Client: The target is an archaeal PqqD family protein: MNPSECFPTRSPVEWHTIGETGPHPQIVGITGKQVIIVIEKQTRGFEGMVSKLFRAPRKLKRPLDDLNSLFWELMDGSRDLKTITKIMDSTFHERIAPVSDRLSASLVKFLELNLVVLLESEFDNSWDISSNAD

The starting binder is a nanobody, numbered sequentially: QVQLQESGGGLVQAGGSLRLSCAASGTILSEYNTGWYRQAPGKERELVASINSFGSTKYADSVKGRFTISRDNAKNTVYLQMNSLKPEDTAVYYCAVLVRRPDSPYIYKRYWGQGTQVTVSS

Backbone model:
């Protein structure tokens, strides 16, 4: 199975958008804003106990740059990687050249962090991929 | 090698209850996303309920409050408790699991059971 024919799909993680709208295609659900991914930090031993006592949530924010923010929004499982690549190329032009290499590098990081999975077929809405309010 | 076997379907009067089971072999259901789907004659297969590796659940709007998905990890089995059944719930019910392919670290394939018929009489 060629990864370019797979459907990159966000895992059910917390995320939201901030800031002004940047370059983006006119597609439903695509805002062109900066994406912030929110990851719950694994805590162990005494440090985790102290955080619980103060009721402070142990969450890490992972802000994405404008290129990866649009890439993230496009990975809703409705389009294959080949289609995403064309959209990214037409939106950012020289800034993302060579587009295939740049997206492959970003995708590998998302996959390794379990933030995205590759599906053989279109996503069937079997988990929540939507943004949180903000 | 992944095999899913549904059971518990049958004929039931409207307002009745059924419990479907999906027993798995060749994979560990608690590590993946598992769901129940249904297909009525002439219609597309639709998601009914899902449960992920963390135990979080999702339901179709048409079944919220009536159906409950659950998992028994010791038995490697996923259940669908169906209460307050309506004639519109009549369908073949399938379980499916989204499992990482053995030849790729990142590509997931959905594996399906054979299905079990649920018929709700009015």
């Amino acid at each position: 199975m060629n990864p370019s024919e797979c459907f990159p799909t966000r895992s059910p993680v917390e995320w939201h958008t901030i800031g002004e709208t940047g370059p983006h295609p006119q597609i439903v659900g695509i805002t062109g804003k900066q994406v912030i991914i929110v990851i719950e930090k694994q805590t162990r031993g005494f440090e985790g106990m102290v955080s619980k006592l103060f009721r402070a949530p142990r969450k890490l924010k992972r802000p994405l740059d404008d290129l990866n923010s649009l890439f993230w929004e496009l990975m809703d499982g409705s389009r294959d990687l080949k289609t995403i690549t064309k959209i990214m190329d037409s939106t950012f032009h020289e800034r993302i050249a060579p587009v295939s290499d740049r997206l492959s590098a970003s995708l590998v990081k998302f996959l390794e962090l379990n933030l995205v999975v590759l599906l053989e077929s279109e996503f069937d809405n079997s988990w929540d991929i939507s943004s949180n309010a903000d | 090698q992944v095999q899913l076997q549904e059971s518990g379907g049958g004929l039931v009067q409207a307002g009745g209850s059924l419990r479907l089971s999906c027993a798995a072999s060749g994979t560990i259901l608690s590590e993946y996303n598992t769901g129940w789907y249904r297909q009525a004659p002439g219609k597309e297969r639709e998601l009914v309920a899902s449960i992920n590796s963390f135990g979080s659940t999702k339901y179709a709007d048409s079944v919220k409050g009536r159906f409950t998905i659950s998992r028994d990890n010791a038995k490697n089995t996923v259940y669908l408790q169906m209460n307050s059944l309506k004639p519109e719930d009549t369908a073949v019910y399938y379980c499916a699991v989204l499992v990482r392919r053995p030849d790729s670290p990142y590509i997931y394939k959905r594996y399906w059971g054979q299905g079990t018929q649920v018929t709700v009489s009015s």

Consultant: All structures and binding effects discussed here are computed, not measured.

Client: Rate p.Asn33Asp + p.Ser50Gly + p.Tyr106Asp as positive, negative or null for predicted affinity.

Consultant: Strongly negative, most likely. In the starting design, binder Asn33 rests against target Trp127, binder Ser50 hydrogen-bonds to the target's Ser126 backbone, and binder Tyr106 contacts target Leu111 while pairing backbones with Leu118. The variant has no reliable placement, so no one mutation can be blamed.

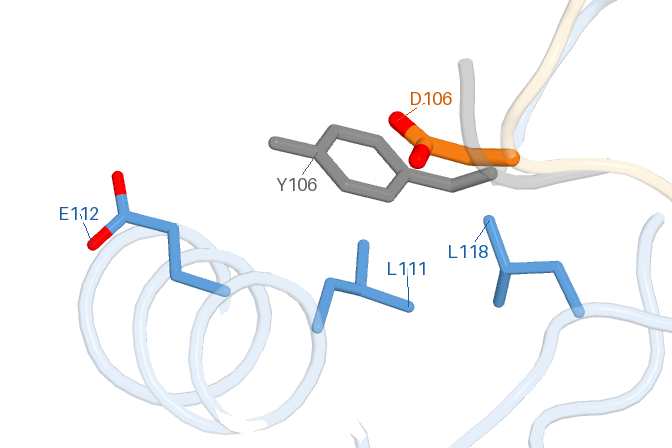
Binder p.Tyr106Asp near target Leu111, Glu112 and Leu118, with the old side chain gray, the new one orange and target residues blue. Here and below, any dashes link polar atoms that lie close in one sampled model; the description keeps to bonds found in a majority of the models.

Client: Does the p.Asn52Leu variant lose predicted affinity?

Consultant: No, it gains a great deal. Asn52, in the binder's CDR2, only grazes target Pro12, whereas leucine settles against target Trp127. A nonpolar side chain probably suits that aromatic surface better than an amide. This becomes the working design.

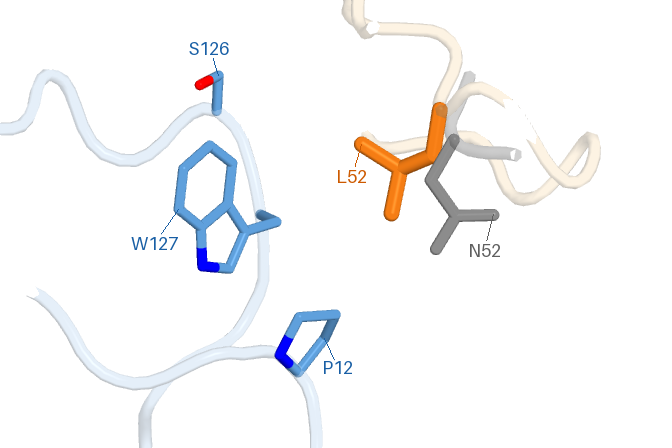
Binder p.Asn52Leu near target Pro12, Ser126 and Trp127.

Client: Is p.Ser50Ala + p.Leu52Thr + p.Arg101Pro + p.Tyr106Phe predicted to bind better, worse or the same as the working design?

Consultant: Much worse. Binder Ala50 cannot hydrogen-bond to target Ser126, and binder Thr52 merely brushes target Trp127. In CDR3, Pro101 gives up the salt bridge to target Glu120. The binder shifts, and its Phe106 and Tyr108 lose backbone bonds to target Leu118 and Glu120, respectively.

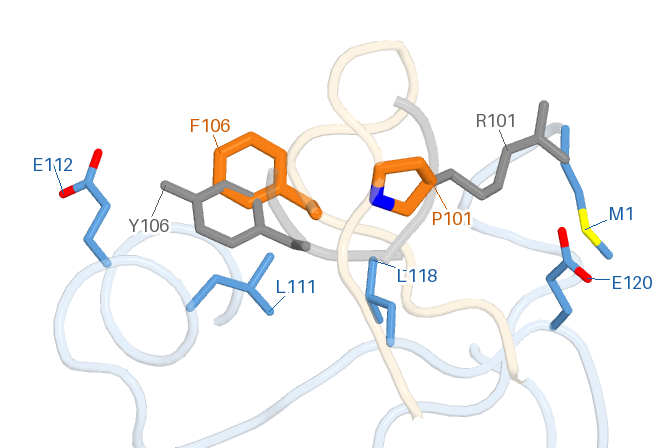
Binder p.Tyr106Phe and p.Arg101Pro near target Leu111, Leu118 and Glu120.

Client: Which direction does predicted binding move with p.Ser50Gln + p.Leu52Ile + p.Arg101Tyr + p.Tyr106Thr?

Consultant: Sharply downward. No dependable complex emerges. Losing the charge that faces target Glu120 could matter, as could enlarging binder Ser50 or shrinking binder Tyr106, but these effects cannot be separated.

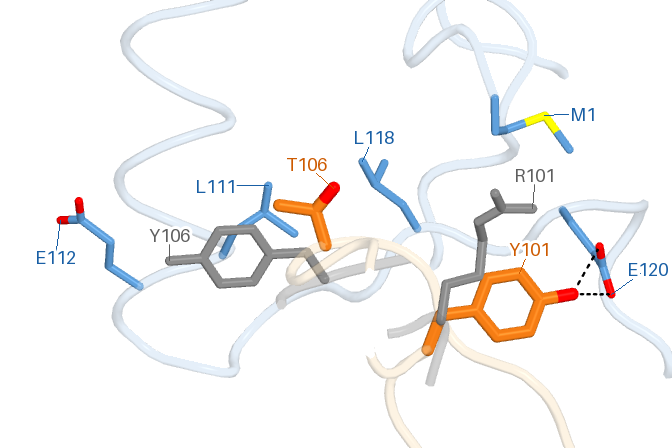
Binder p.Tyr106Thr and p.Arg101Tyr near target Leu111, Leu118 and Glu120.

Client: Is p.Ser56Ile + p.Leu98Asp + p.Lys109Arg likely to make the binder stickier?

Consultant: No, likely less sticky. Binder Leu98 lies against target Leu119 and Trp127, while aspartate only skims Trp127. Binder Arg109 adds a salt bridge to target Glu120, though binder Arg101 fits less closely there. Binder position 56 stays out of contact. The lost nonpolar contact may outweigh the new charge pair here.

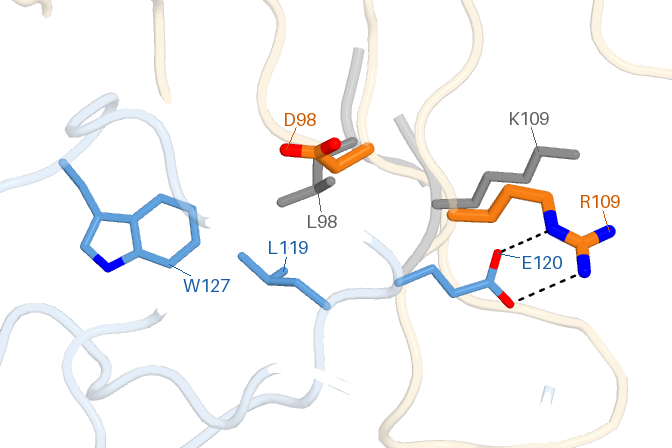
Binder p.Leu98Asp and p.Lys109Arg near target Leu119, Glu120 and Trp127.

Client: True or false: with p.Leu52Met + p.Tyr106Ile + p.Tyr108Ser + p.Lys109Ser, predicted binding falls below the working design's.

Consultant: True, far below. The binder repositions, and its Met52 meets target Ser11, Pro12 and Val13 instead of Trp127. Target Leu118 loses its backbone pairing with binder position 106, and target Glu120 loses its contacts with positions 108 and 109. The binder's framework Tyr37 and Leu47 also leave target Asp124 and Ser126. New hydrogen bonds from CDR1 apparently cannot compensate.

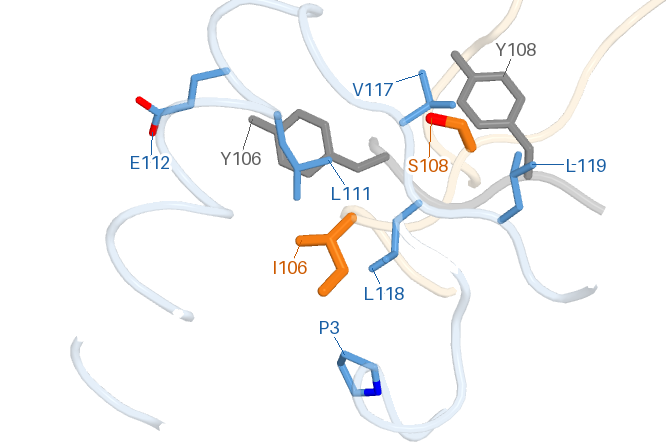
Binder p.Tyr108Ser and p.Tyr106Ile near target Leu111, Val117 and Leu118.

Client: How would you rate p.Ser30Gly for predicted affinity?

Consultant: Null, most likely. Neither residue at this CDR1 position makes lasting contact with the target. The working design keeps its serine.

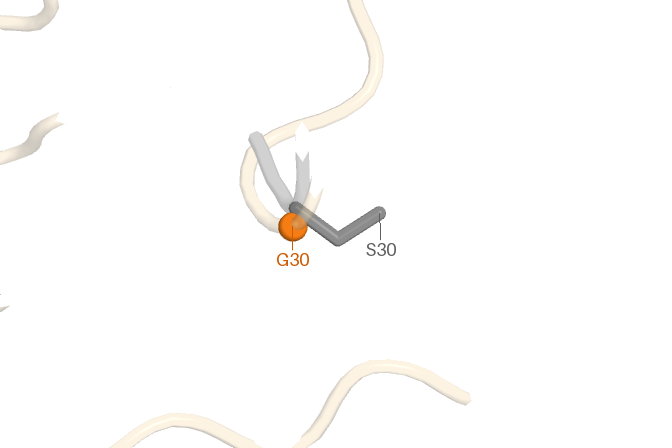
Binder p.Ser30Gly, with no target residue close enough to draw.

Client: Is the p.Arg110Leu variant expected to lose affinity?

Consultant: Yes, a lot. Arg110, in CDR3, forms a salt bridge with target Asp124 and a hydrogen bond with Ser121. Leucine can make neither and touches target Phe123 instead, apparently a poor substitute.

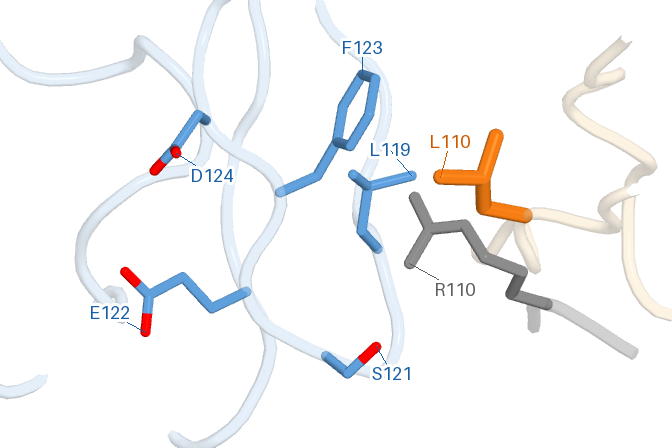
Binder p.Arg110Leu near target Ser121, Phe123 and Asp124.

Client: Is predicted binding better, worse or the same with p.Leu29Ser + p.Thr34Met + p.Ser56Ile + p.Ile107Thr?

Consultant: Better. Binder positions 29 and 34 stay off the interface, and Ile56 just reaches target Pro12. Binder Thr107 keeps isoleucine's contact with target Leu118 but drops Met1 and Cys6. Meanwhile, the unchanged binder Tyr32 now hydrogen-bonds to target Ser11 and leans on Val117 and Trp127. That may explain the gain, though which mutation causes it is unclear. All four enter the working design.

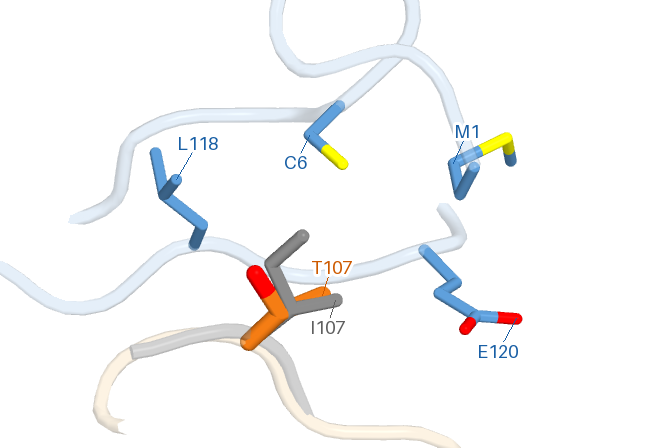
Binder p.Ile107Thr near target Met1, Cys6, Leu118 and Glu120.

Client: Which way does predicted binding go with p.Glu31Ile + p.Leu98Asp + p.Lys109Arg?

Consultant: Upward, and all three are carried forward. Binder Asp98 again gives up most of leucine's contact, and Arg109 again forms a salt bridge with target Glu120. Binder Ile56 and Thr107 draw closer to target Pro12 and Glu120, respectively, while binder position 31 remains out of contact.

The mutations at 98 and 109 were part of a losing design earlier, so context seems to matter. Perhaps binder Tyr32, now against target Trp127, makes Leu98 dispensable.

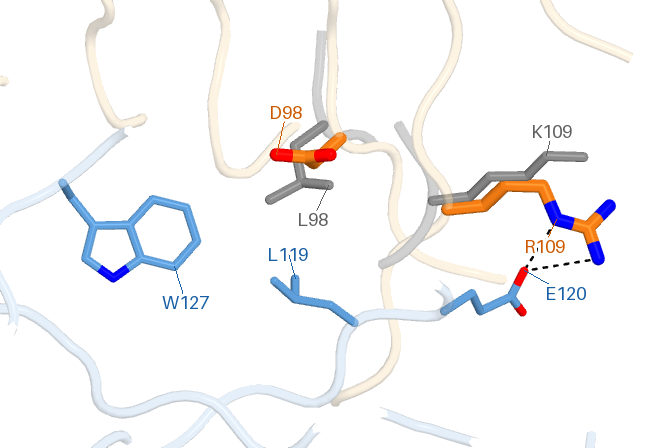
Binder p.Leu98Asp and p.Lys109Arg near target Leu119, Glu120 and Trp127.

Client: Is p.Arg110Gly likely to make the binder stickier?

Consultant: No, likely less sticky. Glycine removes the salt bridge to target Asp124 and offers no contact in return. Together with the leucine variant, this suggests that the charge pair matters.

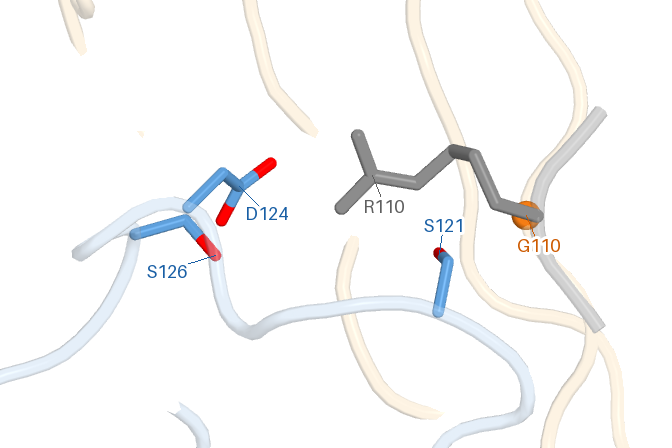
Binder p.Arg110Gly near target Ser121, Asp124 and Ser126.

Client: True or false: p.Tyr32Phe + p.Leu52Ile + p.Phe54Gln weakens predicted binding.

Consultant: False; it binds about as well. Binder Phe32 loses the hydrogen bond to target Ser11 but stays against Val117 and Trp127. Binder Ile52 covers target Pro12 and Trp127 as leucine does, while Gln54 lets go of Pro12. Hydrogen bonds around target Asp124 and Ser126 rearrange. The retained nonpolar contacts may be enough. The working design is unchanged.

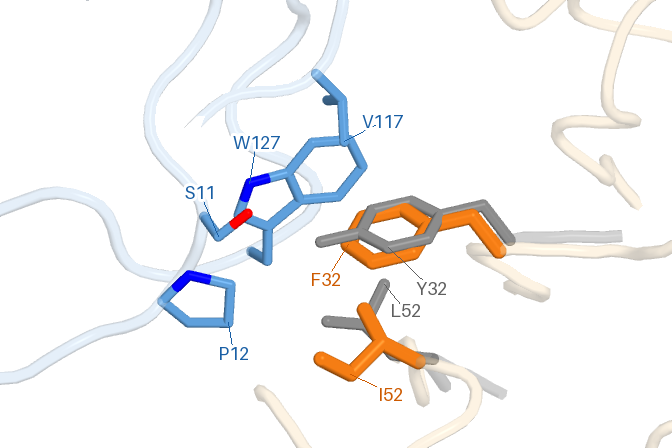
Binder p.Tyr32Phe and p.Leu52Ile near target Ser11, Pro12, Val117 and Trp127.

Client: Rate p.Asn33Leu + p.Thr107Ile + p.Arg109Lys for predicted affinity.

Consultant: Null, most likely, so none is kept. Binder Leu33 replaces a hydrogen bond to target Ser126 with nonpolar contact and still touches Trp127. Binder Ile107 regains target Met1 and Cys6, while Lys109 lacks the salt bridge to target Glu120. The gains and losses may cancel, or each may be small.

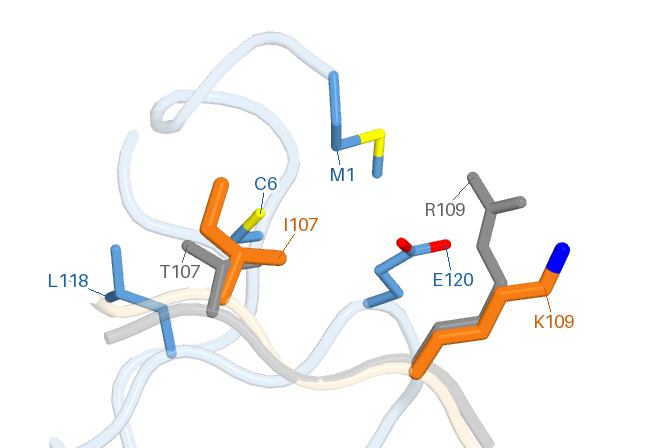
Binder p.Thr107Ile and p.Arg109Lys near target Met1, Cys6, Leu118 and Glu120.

Client: Does p.Tyr32Trp cost any predicted affinity?

Consultant: No, affinity is about preserved. Tryptophan keeps the contacts with target Val117 and Trp127 but not the hydrogen bond to Ser11. As with phenylalanine, an aromatic ring seems sufficient. The working design retains tyrosine.

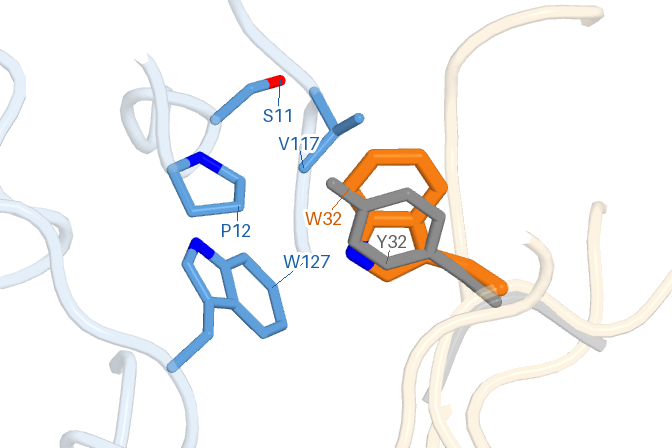
Binder p.Tyr32Trp near target Ser11, Val117 and Trp127.

Client: Is p.Asp103Gly better, worse or the same for predicted binding?

Consultant: About the same, and it is not adopted. Asp103, in CDR3, has only a glancing contact with target Met1, so glycine has little to lose.

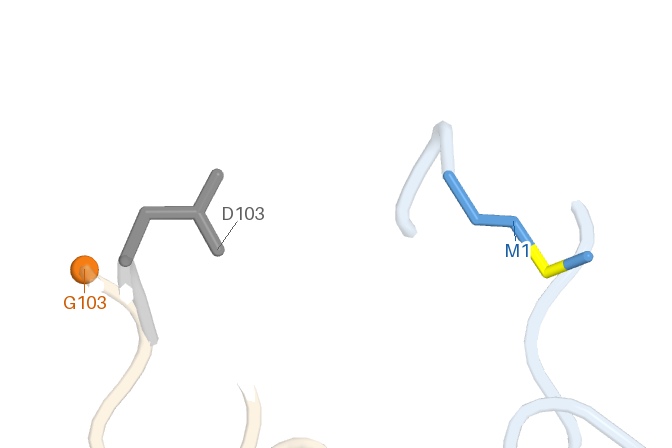
Binder p.Asp103Gly near target Met1.

Client: Where does predicted binding move with p.Asn33Arg + p.Ser50Phe + p.Arg110Leu?

Consultant: Steeply downward, with no trustworthy binding arrangement. Binder Asn33 and Ser50 both hydrogen-bond to target Ser126, and bulkier residues could crowd that loop. However, p.Arg110Leu was already costly by itself, so their share is unknown.

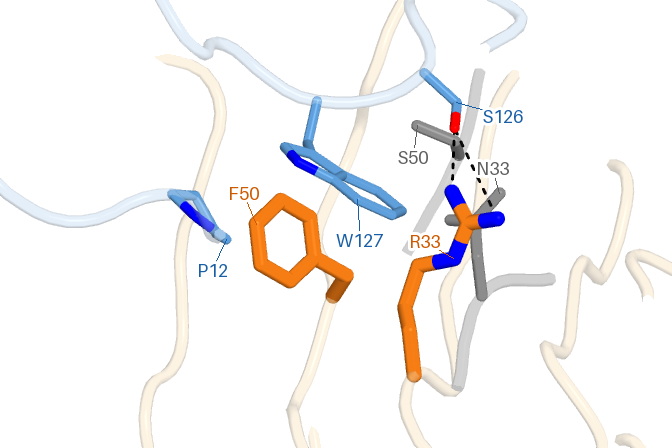
Binder p.Asn33Arg and p.Ser50Phe near target Pro12, Ser126 and Trp127.

Client: Is p.Lys58Leu likely to make the binder stickier?

Consultant: No, likely unchanged. Lys58, in CDR2, hydrogen-bonds to the target's Asn125 backbone and lies along Trp127. Leucine loses the bond but touches target Ser126 as well as Trp127, apparently an even trade. Lysine stays.

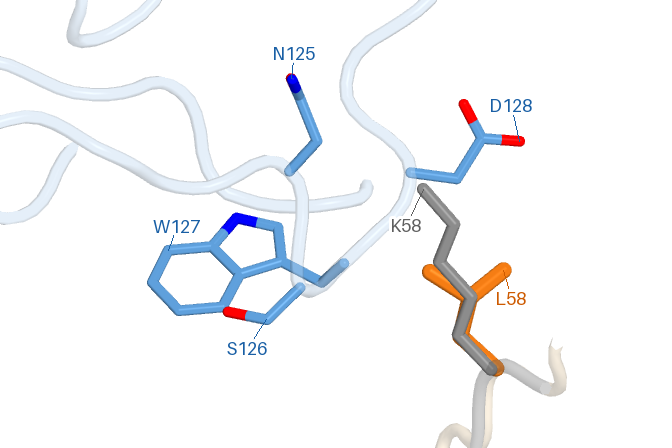
Binder p.Lys58Leu near target Asn125, Ser126 and Trp127.

Client: True or false: with p.Tyr32Arg + p.Ser50Thr + p.Tyr108Asp, the binder is expected to bind less well than the working design.

Consultant: True, much less well, and its position on the target becomes uncertain. Binder Tyr32 and Tyr108 both contact target Val117, so replacing them puts charges by a nonpolar patch. Threonine also adds a methyl group beside target Ser126. Any of these could contribute.

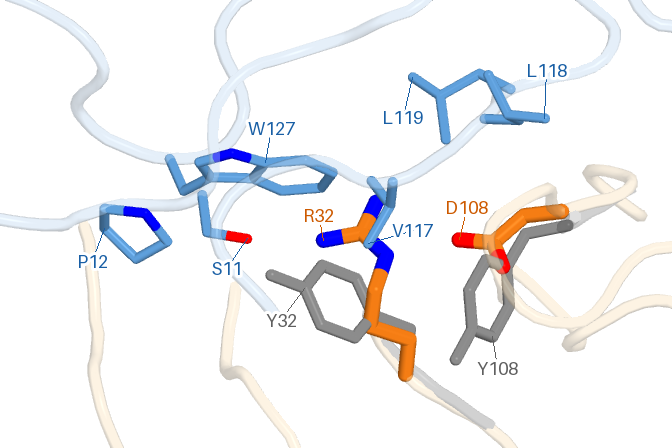
Binder p.Tyr32Arg and p.Tyr108Asp, laid onto the working design's pose, near target Val117, Leu118 and Trp127.

Client: Which design is best overall?

Consultant: The working design, which is predicted to bind far better than the start and has a confidently modelled interface. It carries p.Leu29Ser + p.Glu31Ile + p.Thr34Met + p.Asn52Leu + p.Ser56Ile + p.Leu98Asp + p.Ile107Thr + p.Lys109Arg.

Its sequence is: QVQLQESGGGLVQAGGSLRLSCAASGTISSIYNMGWYRQAPGKERELVASILSFGITKYADSVKGRFTISRDNAKNTVYLQMNSLKPEDTAVYYCAVDVRRPDSPYTYRRYWGQGTQVTVSS

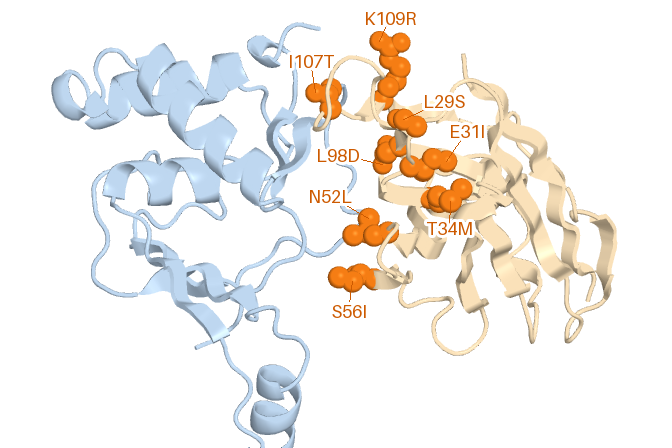
The whole final complex, with the target pale blue, the binder pale orange and side chains that differ from the start as orange spheres.

Client: What does this target want from a binder?

Consultant: The predictions favor nonpolar cover for target Trp127, Pro12 and Val117. That means leucine, or perhaps isoleucine, at binder position 52 and an aromatic ring at 32.

They also favor positive charge facing the target's acidic residues. Binder Arg110, opposite target Asp124, has the clearest support. Binder Arg101 and Arg109 pair with target Glu120, though neither is tested alone.

Binder Tyr106 and Tyr108 pair their backbones with the target's Leu118 strand, and the small, polar binder Ser50 holds the target's Ser126 loop. Every design that changes any of these fares much worse, though always with other mutations present. Binder positions 30, 58 and 103 tolerate the substitutions tried.

The predictions argue against removing the charge at binder position 110, replacing Ser50 or those CDR3 tyrosines, and combinations that pull the binder away from the target's strand and the loop that follows it.